Antibody substitutions against a muconolactone isomerase domain-containing protein

The target, a muconolactone isomerase domain-containing protein from Actinomycetes: MPTFMVIATFDPETDLPQMKSVIAEEVAQVKVLQGEGRLTSLHISSARGTVFLGILAEDAAEAQATVQTLPMAKWWAIDVYPTDQPPA

The starting antibody Fv, numbered sequentially along each chain: VH: EVQLVESGAEVKKPGSSVKVSCMASGGTLNNYAVSWVRQAPGQGLEWMGGIYPGRGKTNYAQKFQGRVTITADASTSTVYMELSSLRSEDTAVYYCARLFLIISIGSIYAALDVWGQGTTVTVSS VL: QSALTQPASLSGSPGQSITISCSGSSSYMGDYALVSWYQQHPGKAPKLIIYDVSKRPSGVSDRLSGSKSGTTASLTISGLQAEDEADYYCSSIPSLLKSVFGGGTKLTVL

Folding the sequences together gives this model.
Amino acid sequence: MPTFMVIATFDPETDLPQMKSVIAEEVAQVKVLQGEGRLTSLHISSARGTVFLGILAEDAAEAQATVQTLPMAKWWAIDVYPTDQPPA
Amino acid sequence: EVQLVESGAEVKKPGSSVKVSCMASGGTLNNYAVSWVRQAPGQGLEWMGGIYPGRGKTNYAQKFQGRVTITADASTSTVYMELSSLRSEDTAVYYCARLFLIISIGSIYAALDVWGQGTTVTVSS
Amino acid sequence: QSALTQPASLSGSPGQSITISCSGSSSYMGDYALVSWYQQHPGKAPKLIIYDVSKRPSGVSDRLSGSKSGTTASLTISGLQAEDEADYYCSSIPSLLKSVFGGGTKLTVL
């Protein structure tokens, strides 16, 4: 099953208090996805307003749908990248 | 530690423009939002606008819309604020300030954690 | 006509505690508002003293504390000292590229 890199960026006009209000639900859903093996990596560049998610999925549509289960995803512009292992 | 160094004091005539610079020392501004905040003599702090250089985004307070332009030069880690059509009411100290932002699992907070020393702009005939 | 309302001035005696209030509409001071406080001595730039309602940056005295109830945030300074004489501003950050400030409170230590 391939790994996708999902790049999530948020608009600088994003309502920060509303994002903050769903933190507990976000943390819980991250744990669910990690426990299912669907979220394989998570990196955050706060200064660039960007979240990088490694998603194990059958195709790009499933990778996007997986990320969209996160409560904060409604504030993100989502780009999905198929990834390859570098040659040995 | 990061310090913000602003350009020197300016004396301007009504109707002209001023451009103030803000440069990071001991770090960079390229990965941070930067706000411009002014303070007229004896008055409070007034947010003018900000820039998010990594995304090429700006926002301006409605009061200054059309008169203020905020830009960034990544190669010199410098942010600029230009205010046009100056009036005597624009006499103030102009501060740049870095927005420290954390958006992570379990944490969202933001504040203006580093401030320049301020640039005095005097508008007189 | 500041977005956030603070008392214009307050005074206290050395050793006393004083509380500075900051109120605003729910859009700026509602639940989950990102509230900060700044201290400004005469002729100096503002300095961040409280962020996220109640957190202190490194190097800020534990005599300074913040809280919020409803749409009112509060900064409390205990054990007042002469160095606490300054202007104090509350601020709210509704988005990355928008900050609003209170009108400021001049604190005098008598």

All structures here are computed, and every statement about binding rests on a prediction rather than a measurement.

The first step puts tyrosine in place of light-chain Leu96, in CDR-L3, and is predicted to be neutral. Both residues rest against the target's Phe10 and Pro12 and form a backbone hydrogen bond with Pro12, so the ring largely repeats what leucine does. The starting sequence remains the working design.

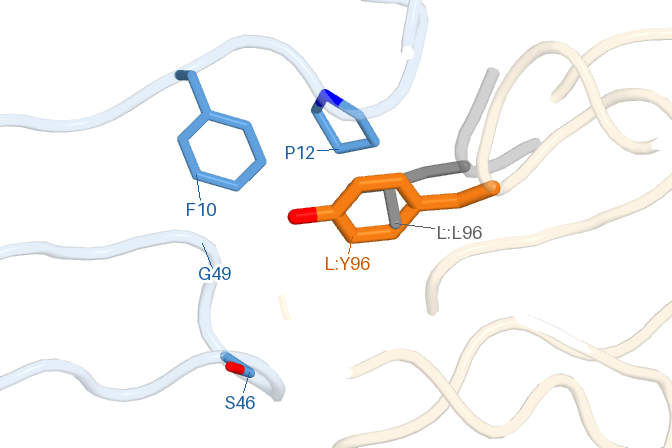
Light-chain Leu96 to tyrosine near target Phe10 and Pro12, with the old side chain gray, the new one orange and target residues blue. Here and below, any dashes link polar atoms that lie close in one sampled model; the description keeps to bonds found in a majority of the models.

Asparagine in place of heavy-chain Tyr52, in CDR-H2, leaves predicted binding about the same. Tyrosine lies against target Pro12 and hydrogen bonds to the backbone of Ala47 and Arg48, whereas asparagine only grazes Ala47. Those contacts appear dispensable, though tyrosine stays.

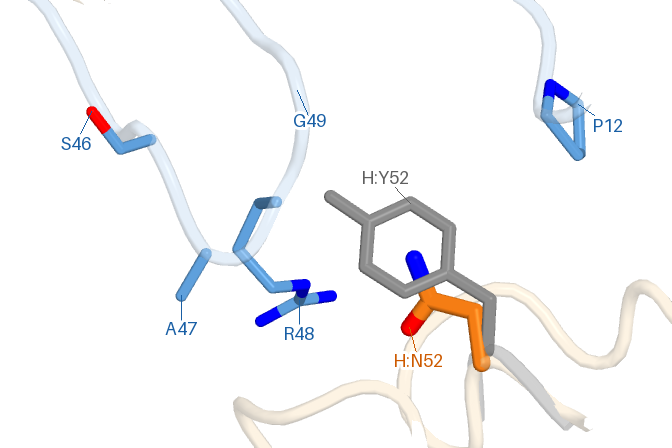
Heavy-chain Tyr52 to asparagine, with target Pro12, Ala47 and Arg48.

With arginine in place of light-chain Tyr32, in CDR-L1, the antibody is predicted to bind much more weakly. Tyrosine covers Pro17, Lys20 and Ser21 on a target helix, and arginine loses Pro17. Giving up a ring against proline while bringing positive charge near Lys20 probably explains the cost. The substitution is dropped.

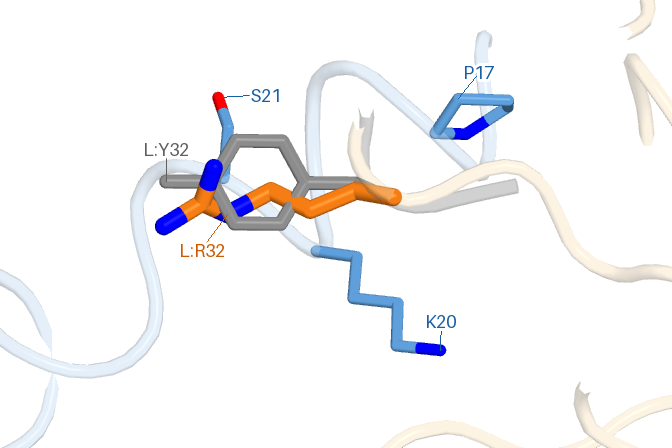
Light-chain Tyr32 to arginine, with target Pro17, Lys20 and Ser21.

Phenylalanine in place of the same light-chain Tyr32 is predicted to be neutral. It keeps the packing on target Pro17, Lys20 and Ser21, suggesting that the ring matters and the hydroxyl does not. The working design retains tyrosine.

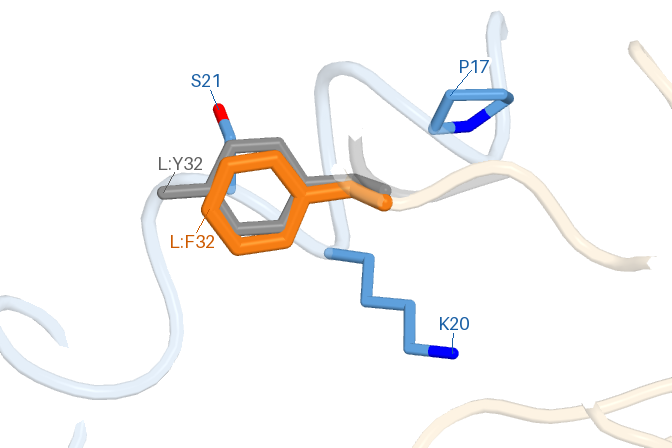
Light-chain Tyr32 to phenylalanine, with target Pro17, Lys20 and Ser21.

Leucine in place of heavy-chain Tyr52 makes little predicted difference and is set aside. It preserves the nonpolar contact with target Pro12 but cannot form tyrosine's hydrogen bonds, which again seem to count for little.

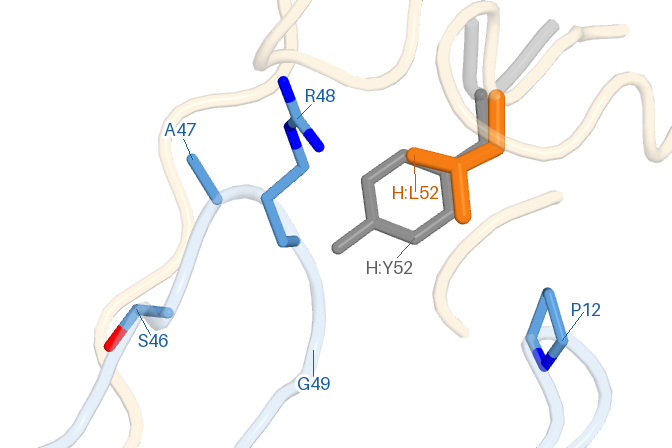
Heavy-chain Tyr52 to leucine, with target Pro12, Ala47 and Arg48.

The next step, proline in place of heavy-chain Gly106 in CDR-H3, is predicted to be neutral. Glycine skims target Ile23 and Val27, while proline skims only Ile23, and neighboring heavy-chain Ile105 loses target Leu42. The loop seems to tolerate a stiffer backbone without profiting from it, so glycine remains.

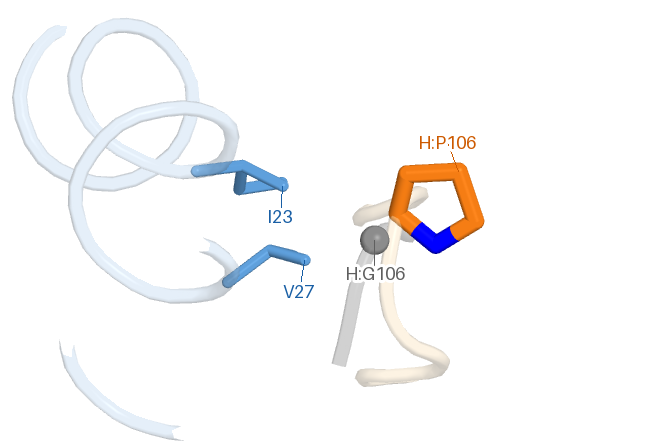
Heavy-chain Gly106 to proline, with target Ile23 and Val27.

Predicted binding also holds steady with serine in place of heavy-chain Arg55, in CDR-H2. Arginine's contact with target Thr9 gives way to a faint one with Pro12, while heavy-chain Lys57 settles against target Glu13. The long side chain appears unnecessary, but the working design is unchanged.

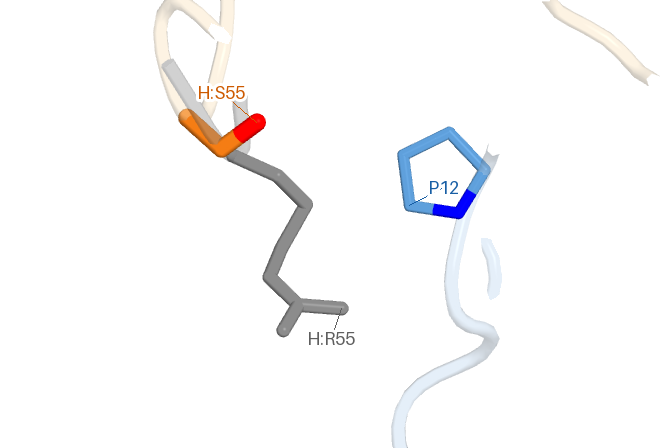
Heavy-chain Arg55 to serine near target Pro12, with the old binder laid onto the new pose.

Glutamate in place of light-chain Leu34, in CDR-L1, is predicted to be neutral. Leucine touches target Leu16 and Pro17; glutamate keeps Leu16 and trades Pro17 for a salt bridge with Lys20. The charge pair may simply offset the lost packing, and leucine is kept.

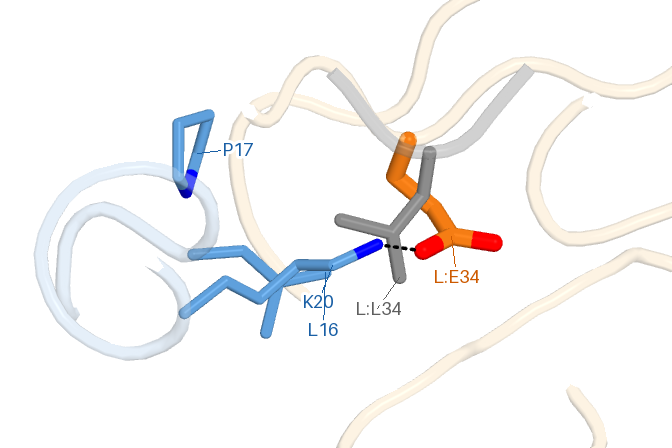
Light-chain Leu34 to glutamate, with target Leu16, Pro17 and Lys20.

Glycine in place of heavy-chain Tyr52 has no clear predicted effect. The position loses all stable contact with the target, although heavy-chain Tyr32 now meets target Ala47. Neighbors may compensate, or the side chain may contribute little to begin with. Tyr52 stays.

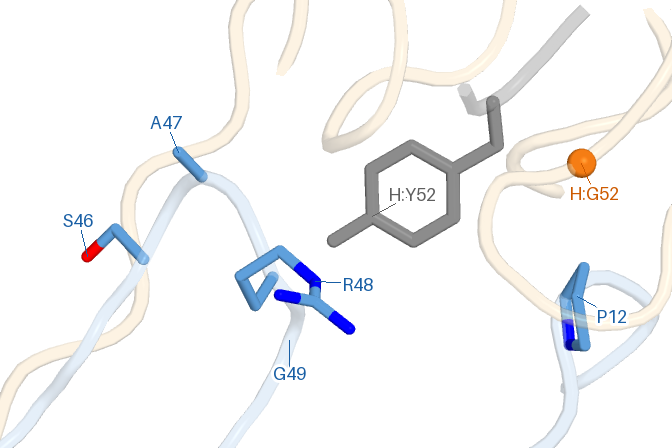
Heavy-chain Tyr52 to glycine, with target Pro12, Ala47 and Arg48.

Arginine in place of heavy-chain Ile103, in CDR-H3, is predicted to be neutral and is not adopted. Isoleucine sits against target Phe10 and Met19, while arginine reaches Val51 and Trp76 and forms a salt bridge with Glu26. Both hydrogen bond through their backbone to target Ser46, so this looks like an even exchange of side-chain contacts around a shared anchor.

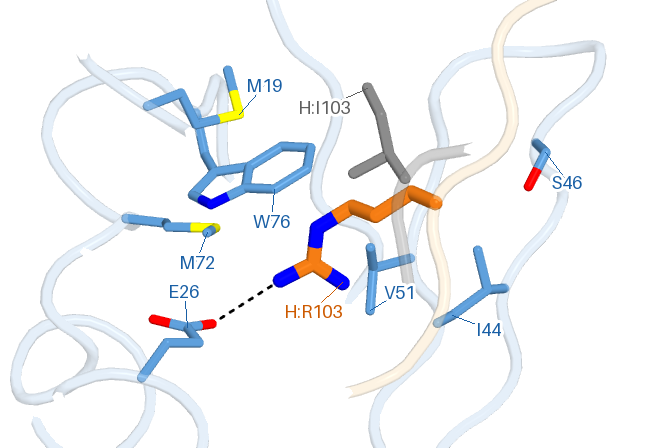
Heavy-chain Ile103 to arginine, with target Met19, Glu26, Ser46, Val51 and Trp76.

With lysine in place of heavy-chain Ser107, in CDR-H3, predicted binding is essentially unchanged. Either residue only brushes target Ile23, and the added charge finds no partner on the target. Serine remains.

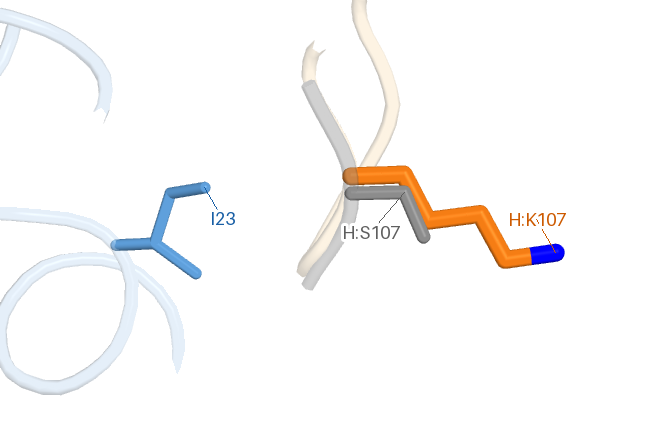
Heavy-chain Ser107 to lysine, with target Ile23.

Phenylalanine in place of light-chain Leu34 is predicted to be deleterious. The ring keeps target Leu16 and exchanges Pro17 for Lys20, much as glutamate does without penalty. Here, however, light-chain Ser95 loses target Glu13, and light-chain Leu96 and Leu97 lose their hydrogen bond and packing, respectively, with target Pro12. The bulky ring may disturb the seating of CDR-L3, outweighing new contacts at heavy-chain Asn31. It is dropped.

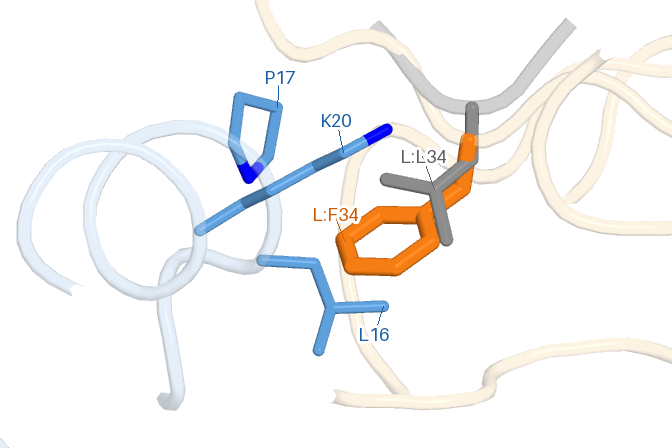
Light-chain Leu34 to phenylalanine, with target Leu16, Pro17 and Lys20.

Glutamine in place of heavy-chain Leu101, in CDR-H3, is predicted to be beneficial. Leucine hardly reaches target Phe10 and Ser46, whereas glutamine hydrogen bonds to the backbone of Ala47. An amide plausibly suits this stretch of accessible backbone better than a loosely packed hydrocarbon. Heavy-chain Lys57 also gains a salt bridge with target Asp11, though that appears in the neutral Arg103 variant too. Gln101 enters the working design.

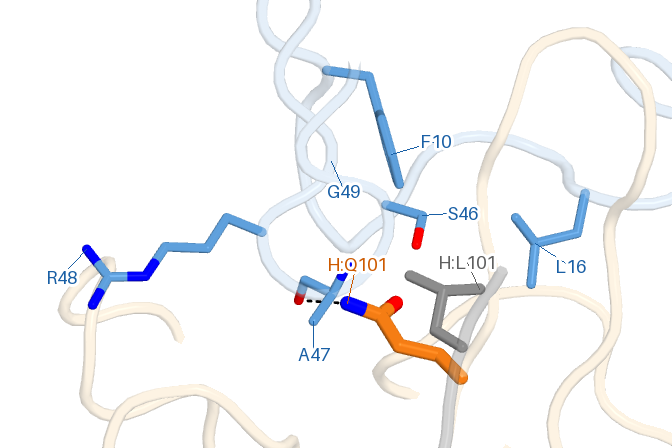
Heavy-chain Leu101 to glutamine, with target Phe10, Ser46 and Ala47.

Tryptophan in place of heavy-chain Tyr52 is predicted to be neutral. Tyrosine now packs only on target Pro12; tryptophan adds Ala47, Arg48 and Gly49 and hydrogen bonds to the Ala47 backbone. Meanwhile heavy-chain Asn31, Arg55 and Lys57 lose interactions, which may cancel the gain. Tyrosine is retained.

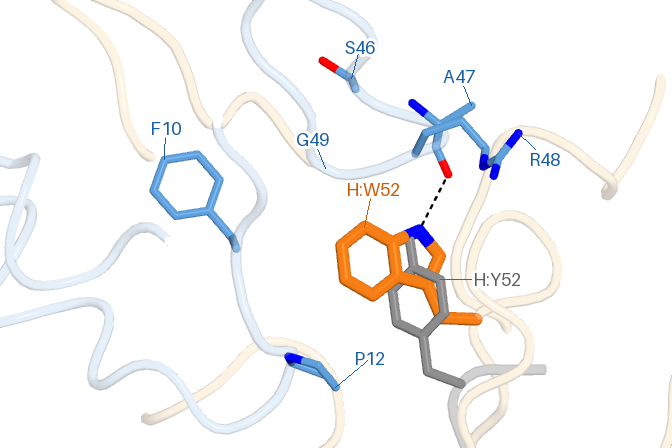
Heavy-chain Tyr52 to tryptophan, with target Pro12, Ala47, Arg48 and Gly49.

With tyrosine in place of heavy-chain Ile108, in CDR-H3, the antibody is predicted to bind more tightly. Isoleucine contacts target Met19, Lys20, Ile23 and Met72; tyrosine keeps Met19 and Lys20 and exchanges the others for Leu16. Its broad ring may fit this helix face better, and heavy-chain Ile103 also gains packing on target Ile44 and Ser46. A backbone hydrogen bond from Tyr108 to target Lys20 is a less likely cause, since isoleucine forms it in several neutral variants. Tyr108 is carried forward alongside Gln101.

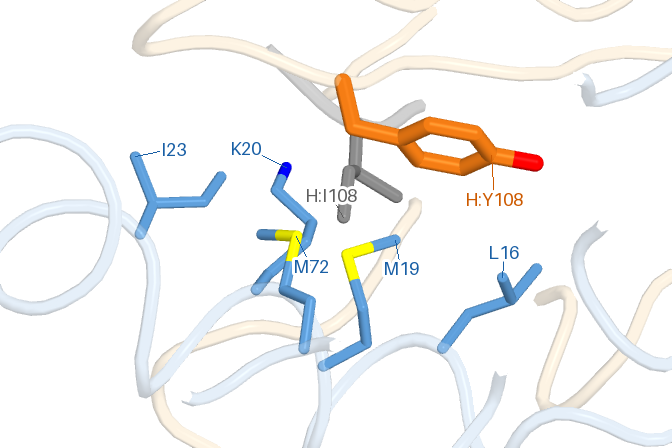
Heavy-chain Ile108 to tyrosine, with target Leu16, Met19, Lys20, Ile23 and Met72.

Leucine in place of light-chain Pro94, in CDR-L3, is predicted to be beneficial and joins the working design. Both residues make the same backbone hydrogen bond with target Leu16, so the contacts do not explain the gain. Removing proline's constraint might let the loop sit more comfortably.

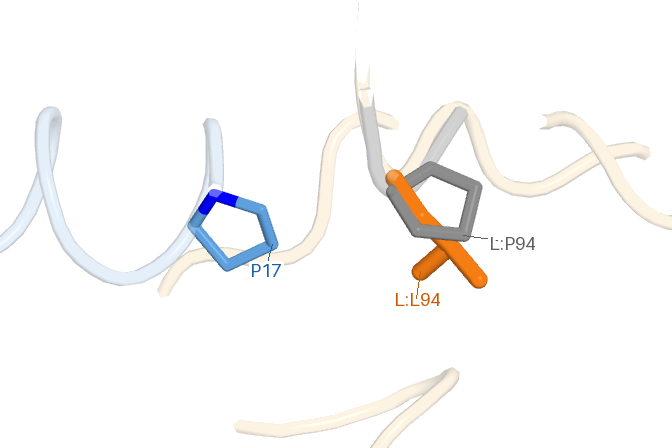
Light-chain Pro94 to leucine, with target Pro17.

Leucine in place of heavy-chain Tyr52, now tried on this working design, is again predicted to be neutral. Packing on target Pro12 survives, and the hydrogen bond to the Ala47 backbone is lost at no apparent cost. Tyrosine stays.

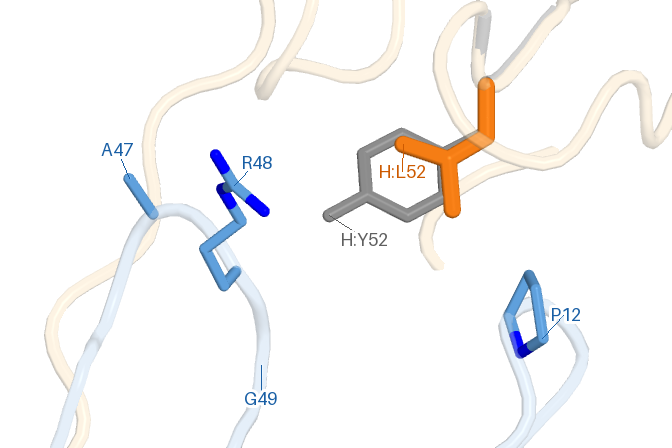
Heavy-chain Tyr52 to leucine, with target Pro12, Ala47 and Arg48.

The best design overall carries heavy-chain Gln101 and Tyr108 and light-chain Leu94. It is predicted to bind much more tightly than the starting antibody, and its interface is modelled with confidence.

Its sequence: VH: EVQLVESGAEVKKPGSSVKVSCMASGGTLNNYAVSWVRQAPGQGLEWMGGIYPGRGKTNYAQKFQGRVTITADASTSTVYMELSSLRSEDTAVYYCARLFQIISIGSYYAALDVWGQGTTVTVSS VL: QSALTQPASLSGSPGQSITISCSGSSSYMGDYALVSWYQQHPGKAPKLIIYDVSKRPSGVSDRLSGSKSGTTASLTISGLQAEDEADYYCSSILSLLKSVFGGGTKLTVL

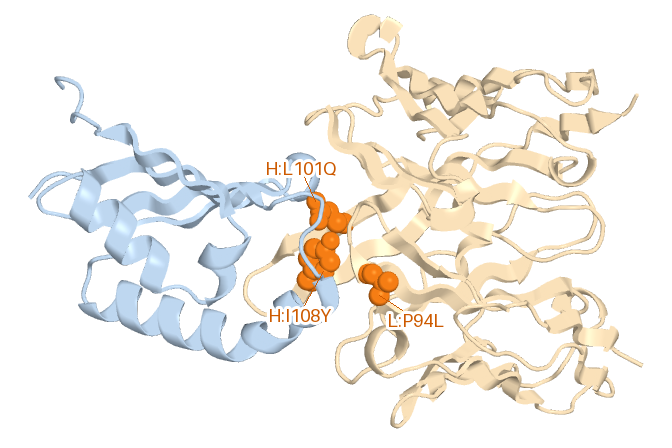
The whole final complex, with the target pale blue, the antibody pale orange and the side chains that differ from the start as orange spheres.

On the target helix bearing Leu16, Pro17, Met19 and Lys20, the predictions favor aromatic packing: tyrosine at heavy-chain 108, and tyrosine or phenylalanine at light-chain 32. Light-chain Asp52 supplies a salt bridge to target Lys20, and light-chain 34 accepts leucine or glutamate. In CDR-L3 they favor leucine over proline at light-chain 94, with backbone hydrogen bonds maintained from light-chain 94 and 96 to target Leu16 and Pro12.

Around target Ser46 and Ala47, the predictions favor a polar side chain at heavy-chain 101, where glutamine bonds to the Ser46 backbone in the final model. Heavy-chain 103 anchors to the same target residue through its own backbone, with either isoleucine or arginine. Heavy-chain 52 tolerates everything tried from glycine to tryptophan without predicted gain, and the substitutions at heavy-chain 55, 106 and 107 are similarly neutral. The predictions argue against arginine at light-chain 32, beside target Lys20, and against a bulky ring at light-chain 34, which appears to loosen the hold of CDR-L3 on target Pro12 and Glu13.